# Side-chain changes in an antibody Fv directed at a Micrococcales excisionase

The target was an excisionase from Micrococcales, possibly a single domain of the full protein. The modelled binding site comprised a helix and the loop following it, a strand, a later helix and the C-terminal tail.

Target sequence: MPDTLTGRYVTQSTAAEYLNVTDRTIRNLIARGDLTGYRLGARAIRVDRAELDALLTPIPTAGDHR

Starting antibody Fv: VH: EVQLVQSGAEVKKPGESLKISCKGSGYNFTRHRIGWVRQMPGKGLEWMGIINPAFSTTRYSPSFQGQVTISADKSITTAYLQWSSLKASDTAMYYCARFPPFLYGSGLLLWGQGTLVTVSS VL: DIVMTQTPLSSPVTLGQPASISCRSSQSLLFDNDKNLLSWLQQRPGQPPRLLIYEASNRASGVPDRFSGSGAGTDFTLKISRVEAEDVGVYYCMQSVQLPITFGGGTKVEIK

In silico complex, binder last:
Amino acid sequence: MPDTLTGRYVTQSTAAEYLNVTDRTIRNLIARGDLTGYRLGARAIRVDRAELDALLTPIPTAGDHR
Amino acid sequence: EVQLVQSGAEVKKPGESLKISCKGSGYNFTRHRIGWVRQMPGKGLEWMGIINPAFSTTRYSPSFQGQVTISADKSITTAYLQWSSLKASDTAMYYCARFPPFLYGSGLLLWGQGTLVTVSS
Amino acid sequence: DIVMTQTPLSSPVTLGQPASISCRSSQSLLFDNDKNLLSWLQQRPGQPPRLLIYEASNRASGVPDRFSGSGAGTDFTLKISRVEAEDVGVYYCMQSVQLPITFGGGTKVEIK
């Protein structure tokens, strides 16, 4: 899988590209707790790619409980 | 039916430990967050913190950081709130609440029935 | 932290008359140029909080249409068109735009 080439923890801008949203949207999702920001060094923030995938919700089907 | 069922009322002495529970049922437990809210007698609502059970990631209100531990066991769809050393000032009603992620919409917010914790000498 | 200020603190009303509750936030609750993440909760005596209104103006499931929410940005209003006996309790606004989640101080609605 290409996942091993990109790593599990990605930059905010990579997360934004992945979800096709702005960097600001990623920061907003971190601020409300929908994504976890992980500190790397003094200023850098990373997000867990698994959490990004979990934000993508399947379209509900009949009888599906969210 | 979708519900959050909390453990029963507790009467404790200062210095004792305590772990109370919140069991979610009728929905996909790992798709939502569980938050804990304190209500002191006759007072308003105070958010204590929140956990994403899928990843065991927690965030605490600054007022409660280091004062309590929030955890979850997704295999039994249960979240926990824990004190290592209770104080008399911890006497309050404690609610768990299901906080949906943004994409699910805020209408899925759901409250447990509450757990009364009384801490007295 | 986003400070939530509710007025009035107490709202005694005559049965069948309207009630109006105001909530102001110290920062805009408009999330991502999309939705105002402001909720209204009802807490009847001896009961847990119950979701009434979400995203400023949407009624939660099972909430009667005498409850309505309005507002945007930093100013929001909950209205009860005709207060019934079962509406007695404390009402809270809540923001979920950012952590920590914060609540208004509450408004007690009572029948006079």

All structures and binding outcomes described here were computational predictions rather than measurements. The prefixes H: and L: mark the binder's heavy and light chains, and unprefixed residues belong to the target. Numbering is sequential along each chain and follows no antibody scheme. Each variant was made from, and compared with, the best design so far, termed the baseline.

## H:p.Pro101Ala + L:p.Leu99Thr

These changes weakened predicted affinity. H:Pro101 in CDR-H3 had only brushed Arg32 and Asp34, whereas L:Leu99 in CDR-L3 had rested against Arg32 and Gly33 and shared a backbone hydrogen bond with Ala31. The variant could not be placed reliably on the target. A looser loop or a loss of hydrophobic surface may have been responsible.

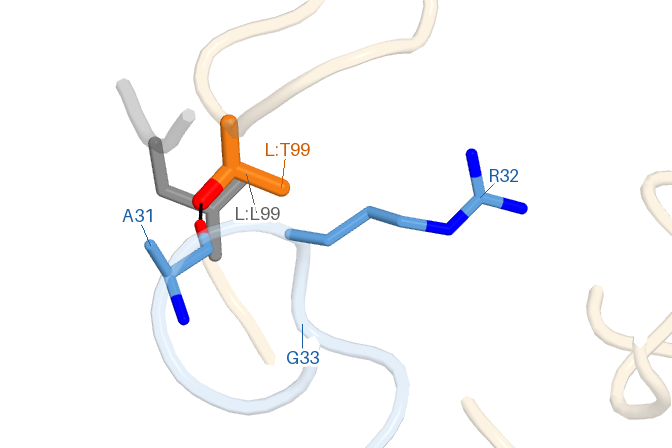
L:p.Leu99Thr is shown with the old side chain in gray, the new one in orange, and target residues Ala31, Arg32 and Gly33 in blue. Throughout, dashed lines are the polar contacts of just the one model drawn; the description keeps to bonds found in a majority of the models.

## H:p.Arg31Trp + H:p.Pro100Glu

This variant was predicted to be a far weaker binder than the baseline. H:Arg31 in CDR-H1 had grazed Pro58, Asp64 and Arg66, and H:Pro100 in CDR-H3 had grazed Arg32. No dependable binding mode remained. Such marginal contacts did not explain the loss, although added bulk or an altered loop shape might.

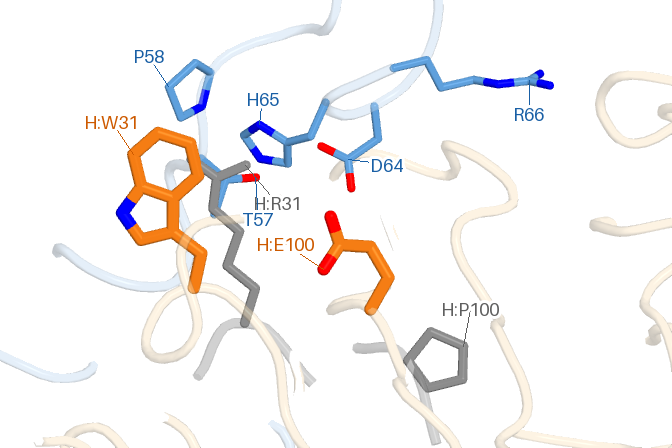
H:p.Arg31Trp + H:p.Pro100Glu is shown with Thr57, Pro58, Asp64, His65 and Arg66.

## L:p.Ser96Thr

This CDR-L3 change essentially spared modelled affinity and was not retained. Both serine and threonine hydrogen-bonded to Arg32 through their backbone, which probably made the extra methyl group immaterial. H:Pro100 gained a backbone hydrogen bond to Arg32 without evident benefit.

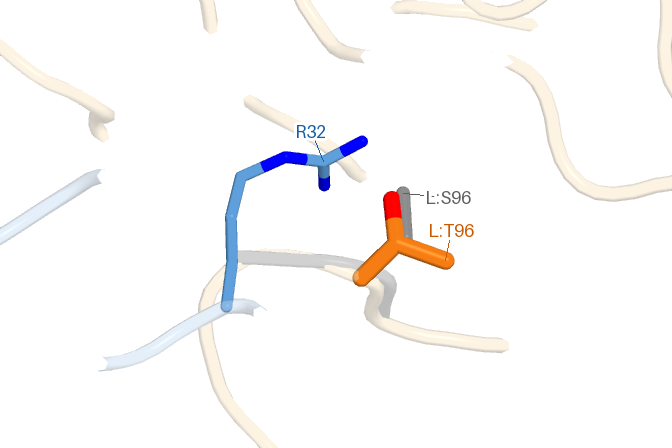
L:p.Ser96Thr is shown beside Arg32.

## H:p.Phe102Asp

Once aspartate was introduced here in CDR-H3, the predicted interaction weakened sharply. H:Phe102 had lain against Arg32 while its backbone hydrogen-bonded to Asp34, and the variant had no well-defined placement. Aspartate presumably removed a flat surface suited to arginine while bringing a repelling charge near Asp34.

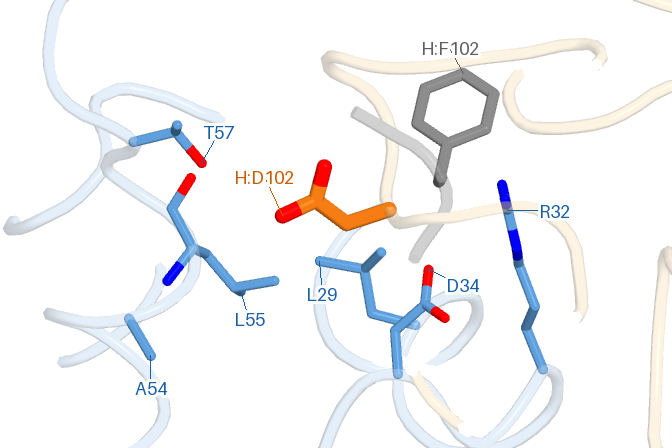
H:p.Phe102Asp is shown with Leu29, Arg32, Asp34, Ala54, Leu55 and Thr57.

## H:p.Thr57Gly

This CDR-H2 change greatly hindered modelled binding. H:Thr57 had made only glancing contact with Thr36, Tyr38 and Glu51, yet glycine left the complex poorly defined. The contacts offered little explanation, but added flexibility may have unsettled nearby H:Phe55, which rested on Ala50, Glu51 and Ala54.

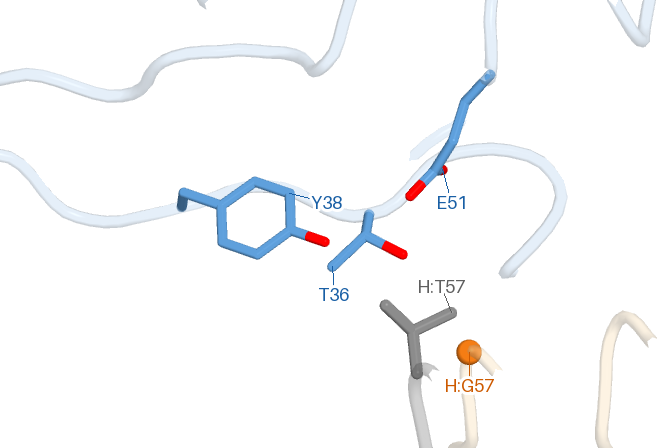
H:p.Thr57Gly is shown near Thr36, Tyr38 and Glu51.

## L:p.Phe31Asp

The sequence containing this CDR-L1 change was predicted to bind much more loosely. L:Phe31 had covered Asn28, Leu29 and Arg32 on one face of the target helix, and no credible complex emerged without it. A small carboxylate apparently could not replace that broad nonpolar surface, even beside an arginine.

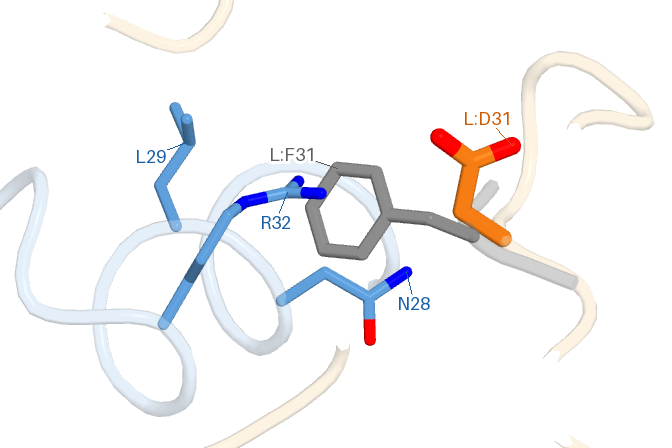
L:p.Phe31Asp is shown with Asn28, Leu29 and Arg32.

## H:p.Arg33Ala

This CDR-H1 truncation severely weakened predicted affinity. H:Arg33 had hydrogen-bonded to the backbone of Gly33 and Asp34 and leaned on Asp34. Alanine's side chain lacks both the reach and the donors to engage this loop, which probably explained why the variant found no reliable placement.

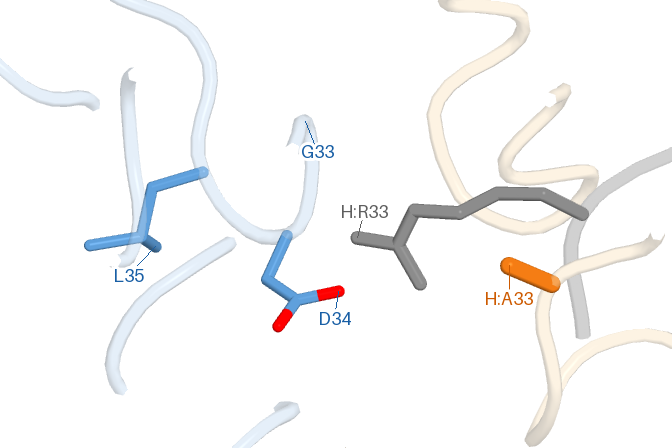
H:p.Arg33Ala is shown with Gly33, Asp34 and Leu35.

## H:p.Gly26Tyr

This variant was predicted to bind about as well as the baseline and was set aside. H:Gly26 in CDR-H1 had scarcely reached His65, and tyrosine made no persistent target contact, consistent with a peripheral position. Elsewhere, H:Pro100 gained a backbone hydrogen bond to Arg32, while H:Tyr104 lost its packing against Thr57.

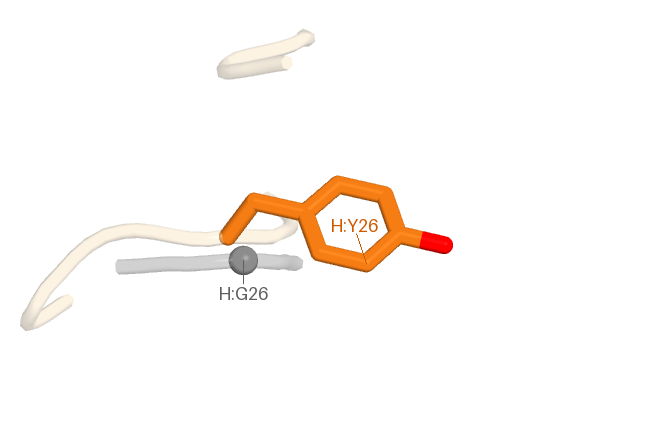
H:p.Gly26Tyr is shown with no target residue near enough to be drawn.

## H:p.Gly26Leu + H:p.Pro100Asn

Together, these changes compromised computed affinity. The original residues had lightly touched His65 and Arg32, respectively, and the variant's contacts could not be assigned with confidence. Because H:Gly26 had tolerated replacement by tyrosine, loss of the proline's backbone restraint seemed the likelier cause, although it was not isolated.

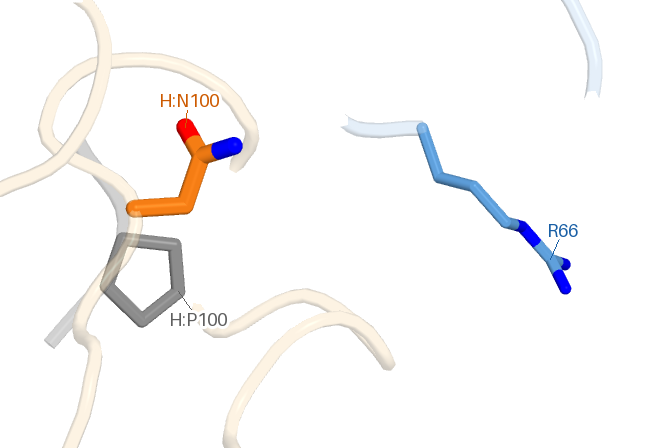
H:p.Pro100Asn is shown with Arg66.

## H:p.Phe102Tyr

Once tyrosine was introduced, the predicted interaction strengthened, and this variant became the baseline. Like phenylalanine, H:Tyr102 lay against Arg32 and hydrogen-bonded through its backbone to Asp34. H:Arg33 exchanged its hydrogen bond to the Asp34 backbone for a salt bridge with that residue, although it also approached the like-charged Arg32. H:Asn28 gained a backbone-to-backbone hydrogen bond with Arg66. The added hydroxyl thus seemed to act indirectly, while the ring preserved the surface that aspartate had lacked.

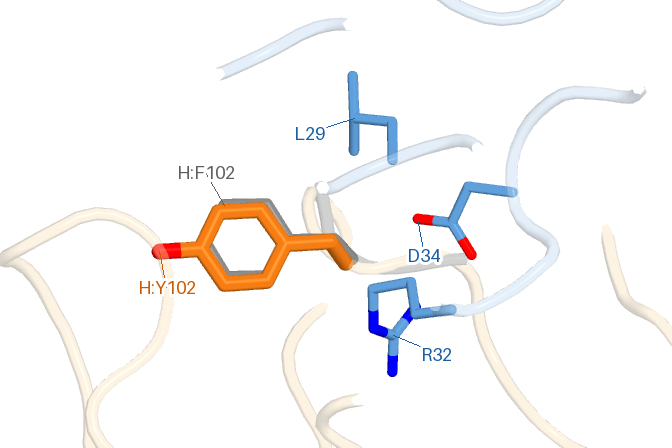
H:p.Phe102Tyr is shown with Leu29, Arg32 and Asp34.

## H:p.Arg33Leu + L:p.Leu99Ile

This pair greatly hindered predicted binding. H:Arg33 had formed the Asp34 salt bridge and hydrogen-bonded to the backbone of Arg32 and Gly33, while L:Leu99 had engaged Ala31, Arg32 and Gly33. No trustworthy arrangement remained. Leucine cannot supply arginine's polar contacts, and the earlier alanine variant suggested that losing them could suffice.

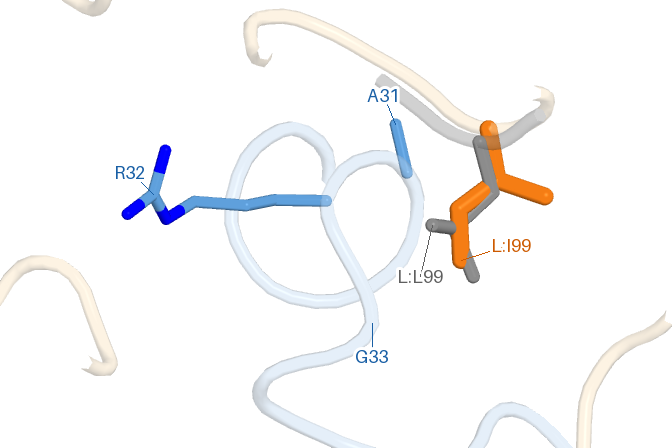
L:p.Leu99Ile is shown with Ala31, Arg32 and Gly33.

## H:p.Leu103Tyr + L:p.Ile101Tyr

The sequence containing both tyrosines was predicted to bind more tightly and became the baseline. In CDR-H3, H:Leu103 had by then only skimmed Leu55, whereas H:Tyr103 settled against Leu29. In CDR-L3, L:Ile101 had lacked any lasting contact, whereas L:Tyr101 lay against Arg32 and hydrogen-bonded to its backbone. L:Leu37 also came to rest on Arg32. The longer aromatic side chains plausibly filled gaps along the helix, but neither change could be credited alone.

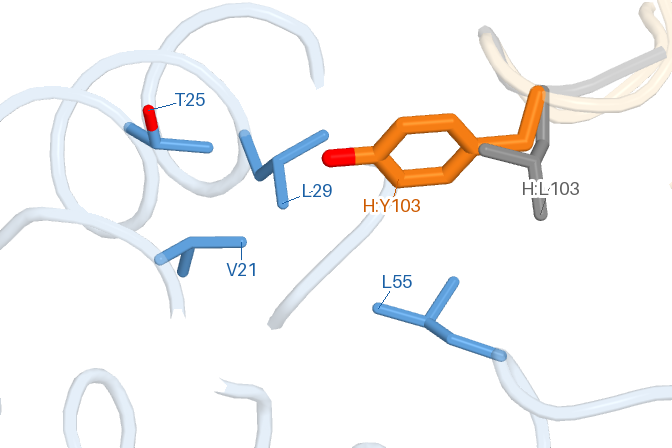
H:p.Leu103Tyr is shown with Val21, Thr25, Leu29 and Leu55.

## L:p.Phe31Asp + L:p.Tyr101Glu

These changes sharply weakened modelled affinity. Neither acid kept a stable target contact, so the packing of L:Phe31 on the helix and the hold of L:Tyr101 on Arg32 both disappeared. L:Asp32 also stopped packing against Thr25, and L:Ser96 lost its backbone hydrogen bond to Arg32. New contact between H:Tyr102 and Leu29 did not compensate. Charge again appeared a poor substitute for aromatic surface, although L:p.Phe31Asp alone might have accounted for the result.

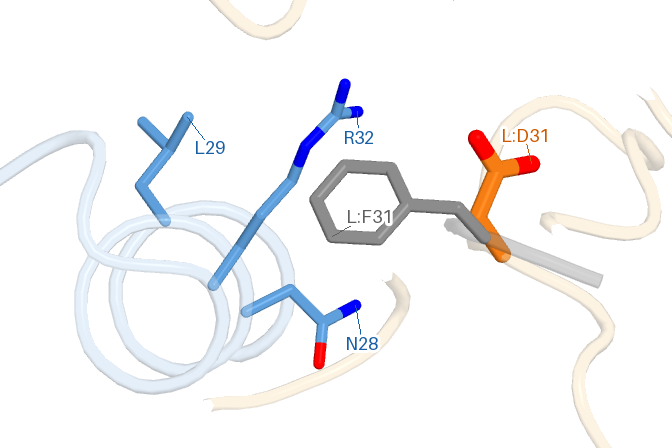
L:p.Phe31Asp is shown beside Asn28, Leu29 and Arg32.

## L:p.Ser96Asp

This variant was predicted to be the stronger binder and replaced the baseline. L:Asp96 kept serine's backbone hydrogen bond to Arg32 and added a salt bridge to it, while H:Arg33 lost its bond to the Arg32 backbone and its packing against Gly33. An acid probably suited this position because it met the arginine's charge without removing an aromatic neighbour.

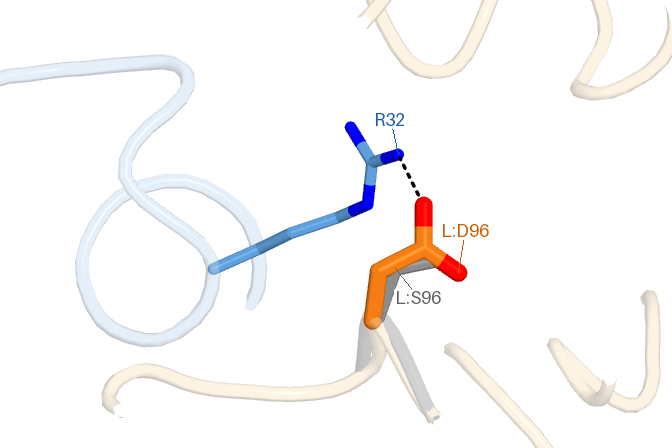
L:p.Ser96Asp is shown beside Arg32.

## L:p.Leu99Ile

On its own, this change largely spared predicted affinity, and it was not carried forward. Isoleucine preserved the backbone hydrogen bond with Ala31 and the packing against Arg32, but not against Gly33. L:Tyr101 also ceased to pack against Arg32. Although the baseline differed, this tolerance further implicated H:p.Arg33Leu in the earlier paired loss.

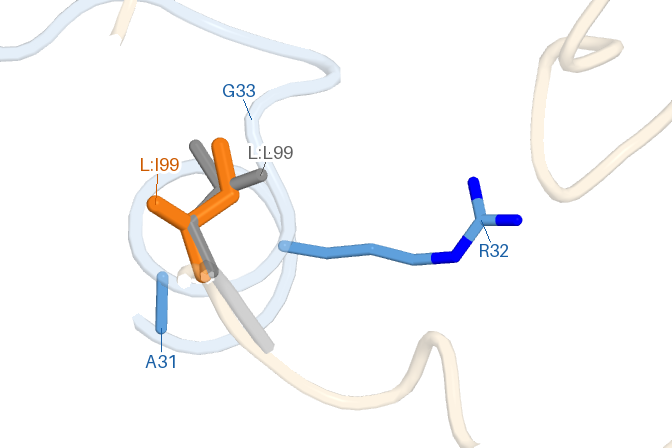
L:p.Leu99Ile is shown near Ala31, Arg32 and Gly33.

## L:p.Asp96Glu

Once glutamate was introduced, the modelled interaction weakened greatly. The backbone hydrogen bond to Arg32 survived, but the salt bridge was lost and the binder shifted. H:Tyr102 lost its contacts with Arg32 and Asp34, and H:Tyr104 its packing against Thr57. New hydrogen bonds from H:Arg33, H:Arg59 and H:Gly105 did not offset this. Since the charge was unchanged, and serine and threonine had both been accommodated, glutamate was probably too long.

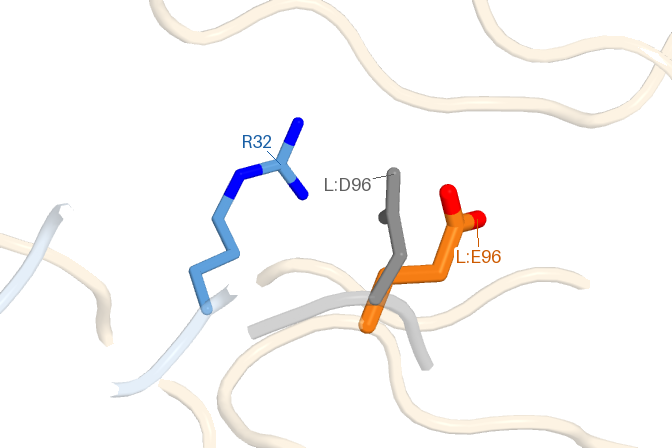
L:p.Asp96Glu is shown beside Arg32.

## H:p.Pro100Tyr

This change severely hindered predicted binding. Proline had grazed Arg32, whereas tyrosine merely brushed Arg66 in a displaced complex. H:Tyr102 and L:Tyr101 no longer packed against Arg32, and H:Tyr102 lost its backbone hydrogen bond to Asp34, although H:Gly105 gained one to Arg32. The proline therefore seemed to shape CDR-H3, consistent with both earlier variants that replaced it.

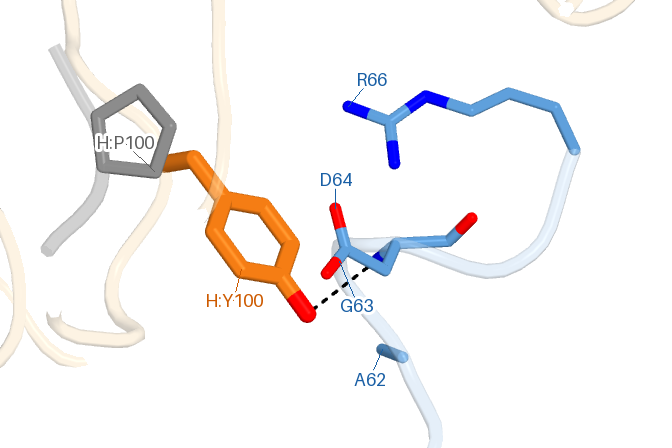
H:p.Pro100Tyr is shown with Ala62, Gly63, Asp64 and Arg66.

## H:p.Phe102Tyr + H:p.Leu103Tyr + L:p.Ser96Asp + L:p.Ile101Tyr

The best design overall combined these four changes. It was predicted to bind far more strongly than the starting Fv, and its interface was modelled with confidence.

Final sequence: VH: EVQLVQSGAEVKKPGESLKISCKGSGYNFTRHRIGWVRQMPGKGLEWMGIINPAFSTTRYSPSFQGQVTISADKSITTAYLQWSSLKASDTAMYYCARFPPYYYGSGLLLWGQGTLVTVSS VL: DIVMTQTPLSSPVTLGQPASISCRSSQSLLFDNDKNLLSWLQQRPGQPPRLLIYEASNRASGVPDRFSGSGAGTDFTLKISRVEAEDVGVYYCMQDVQLPYTFGGGTKVEIK

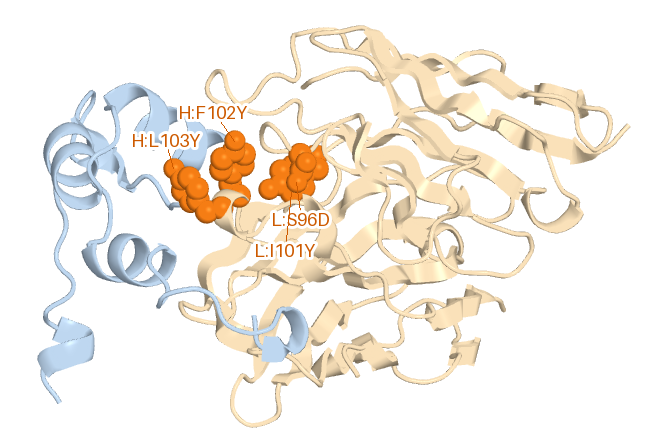
The whole final complex is shown with the target in pale blue, the binder in pale orange, and side chains that differ from the start as orange spheres.

The predictions favored a binder that enclosed Arg32 and covered the adjoining helix. Aromatic rings at L:Phe31, L:Tyr101 and H:Tyr102 surrounded the arginine, supported by aliphatic L:Leu37 and L:Leu99, while the short acid L:Asp96 met its charge. H:Tyr103 covered Leu29, although its benefit was seen only together with L:Tyr101. The long, basic H:Arg33 paired with Asp34. Farther out, H:Phe55, H:Tyr104 and L:Asp32 extended the interface, but their requirements were not tested.

The predictions disfavored exchanging the aromatic residues around Arg32 for acids, lengthening L:Asp96 to glutamate, or making H:Arg33 nonpolar. They also argued against replacing H:Pro100 or reducing H:Thr57 to glycine, since these residues hardly touched the target yet probably held the binding loops in shape.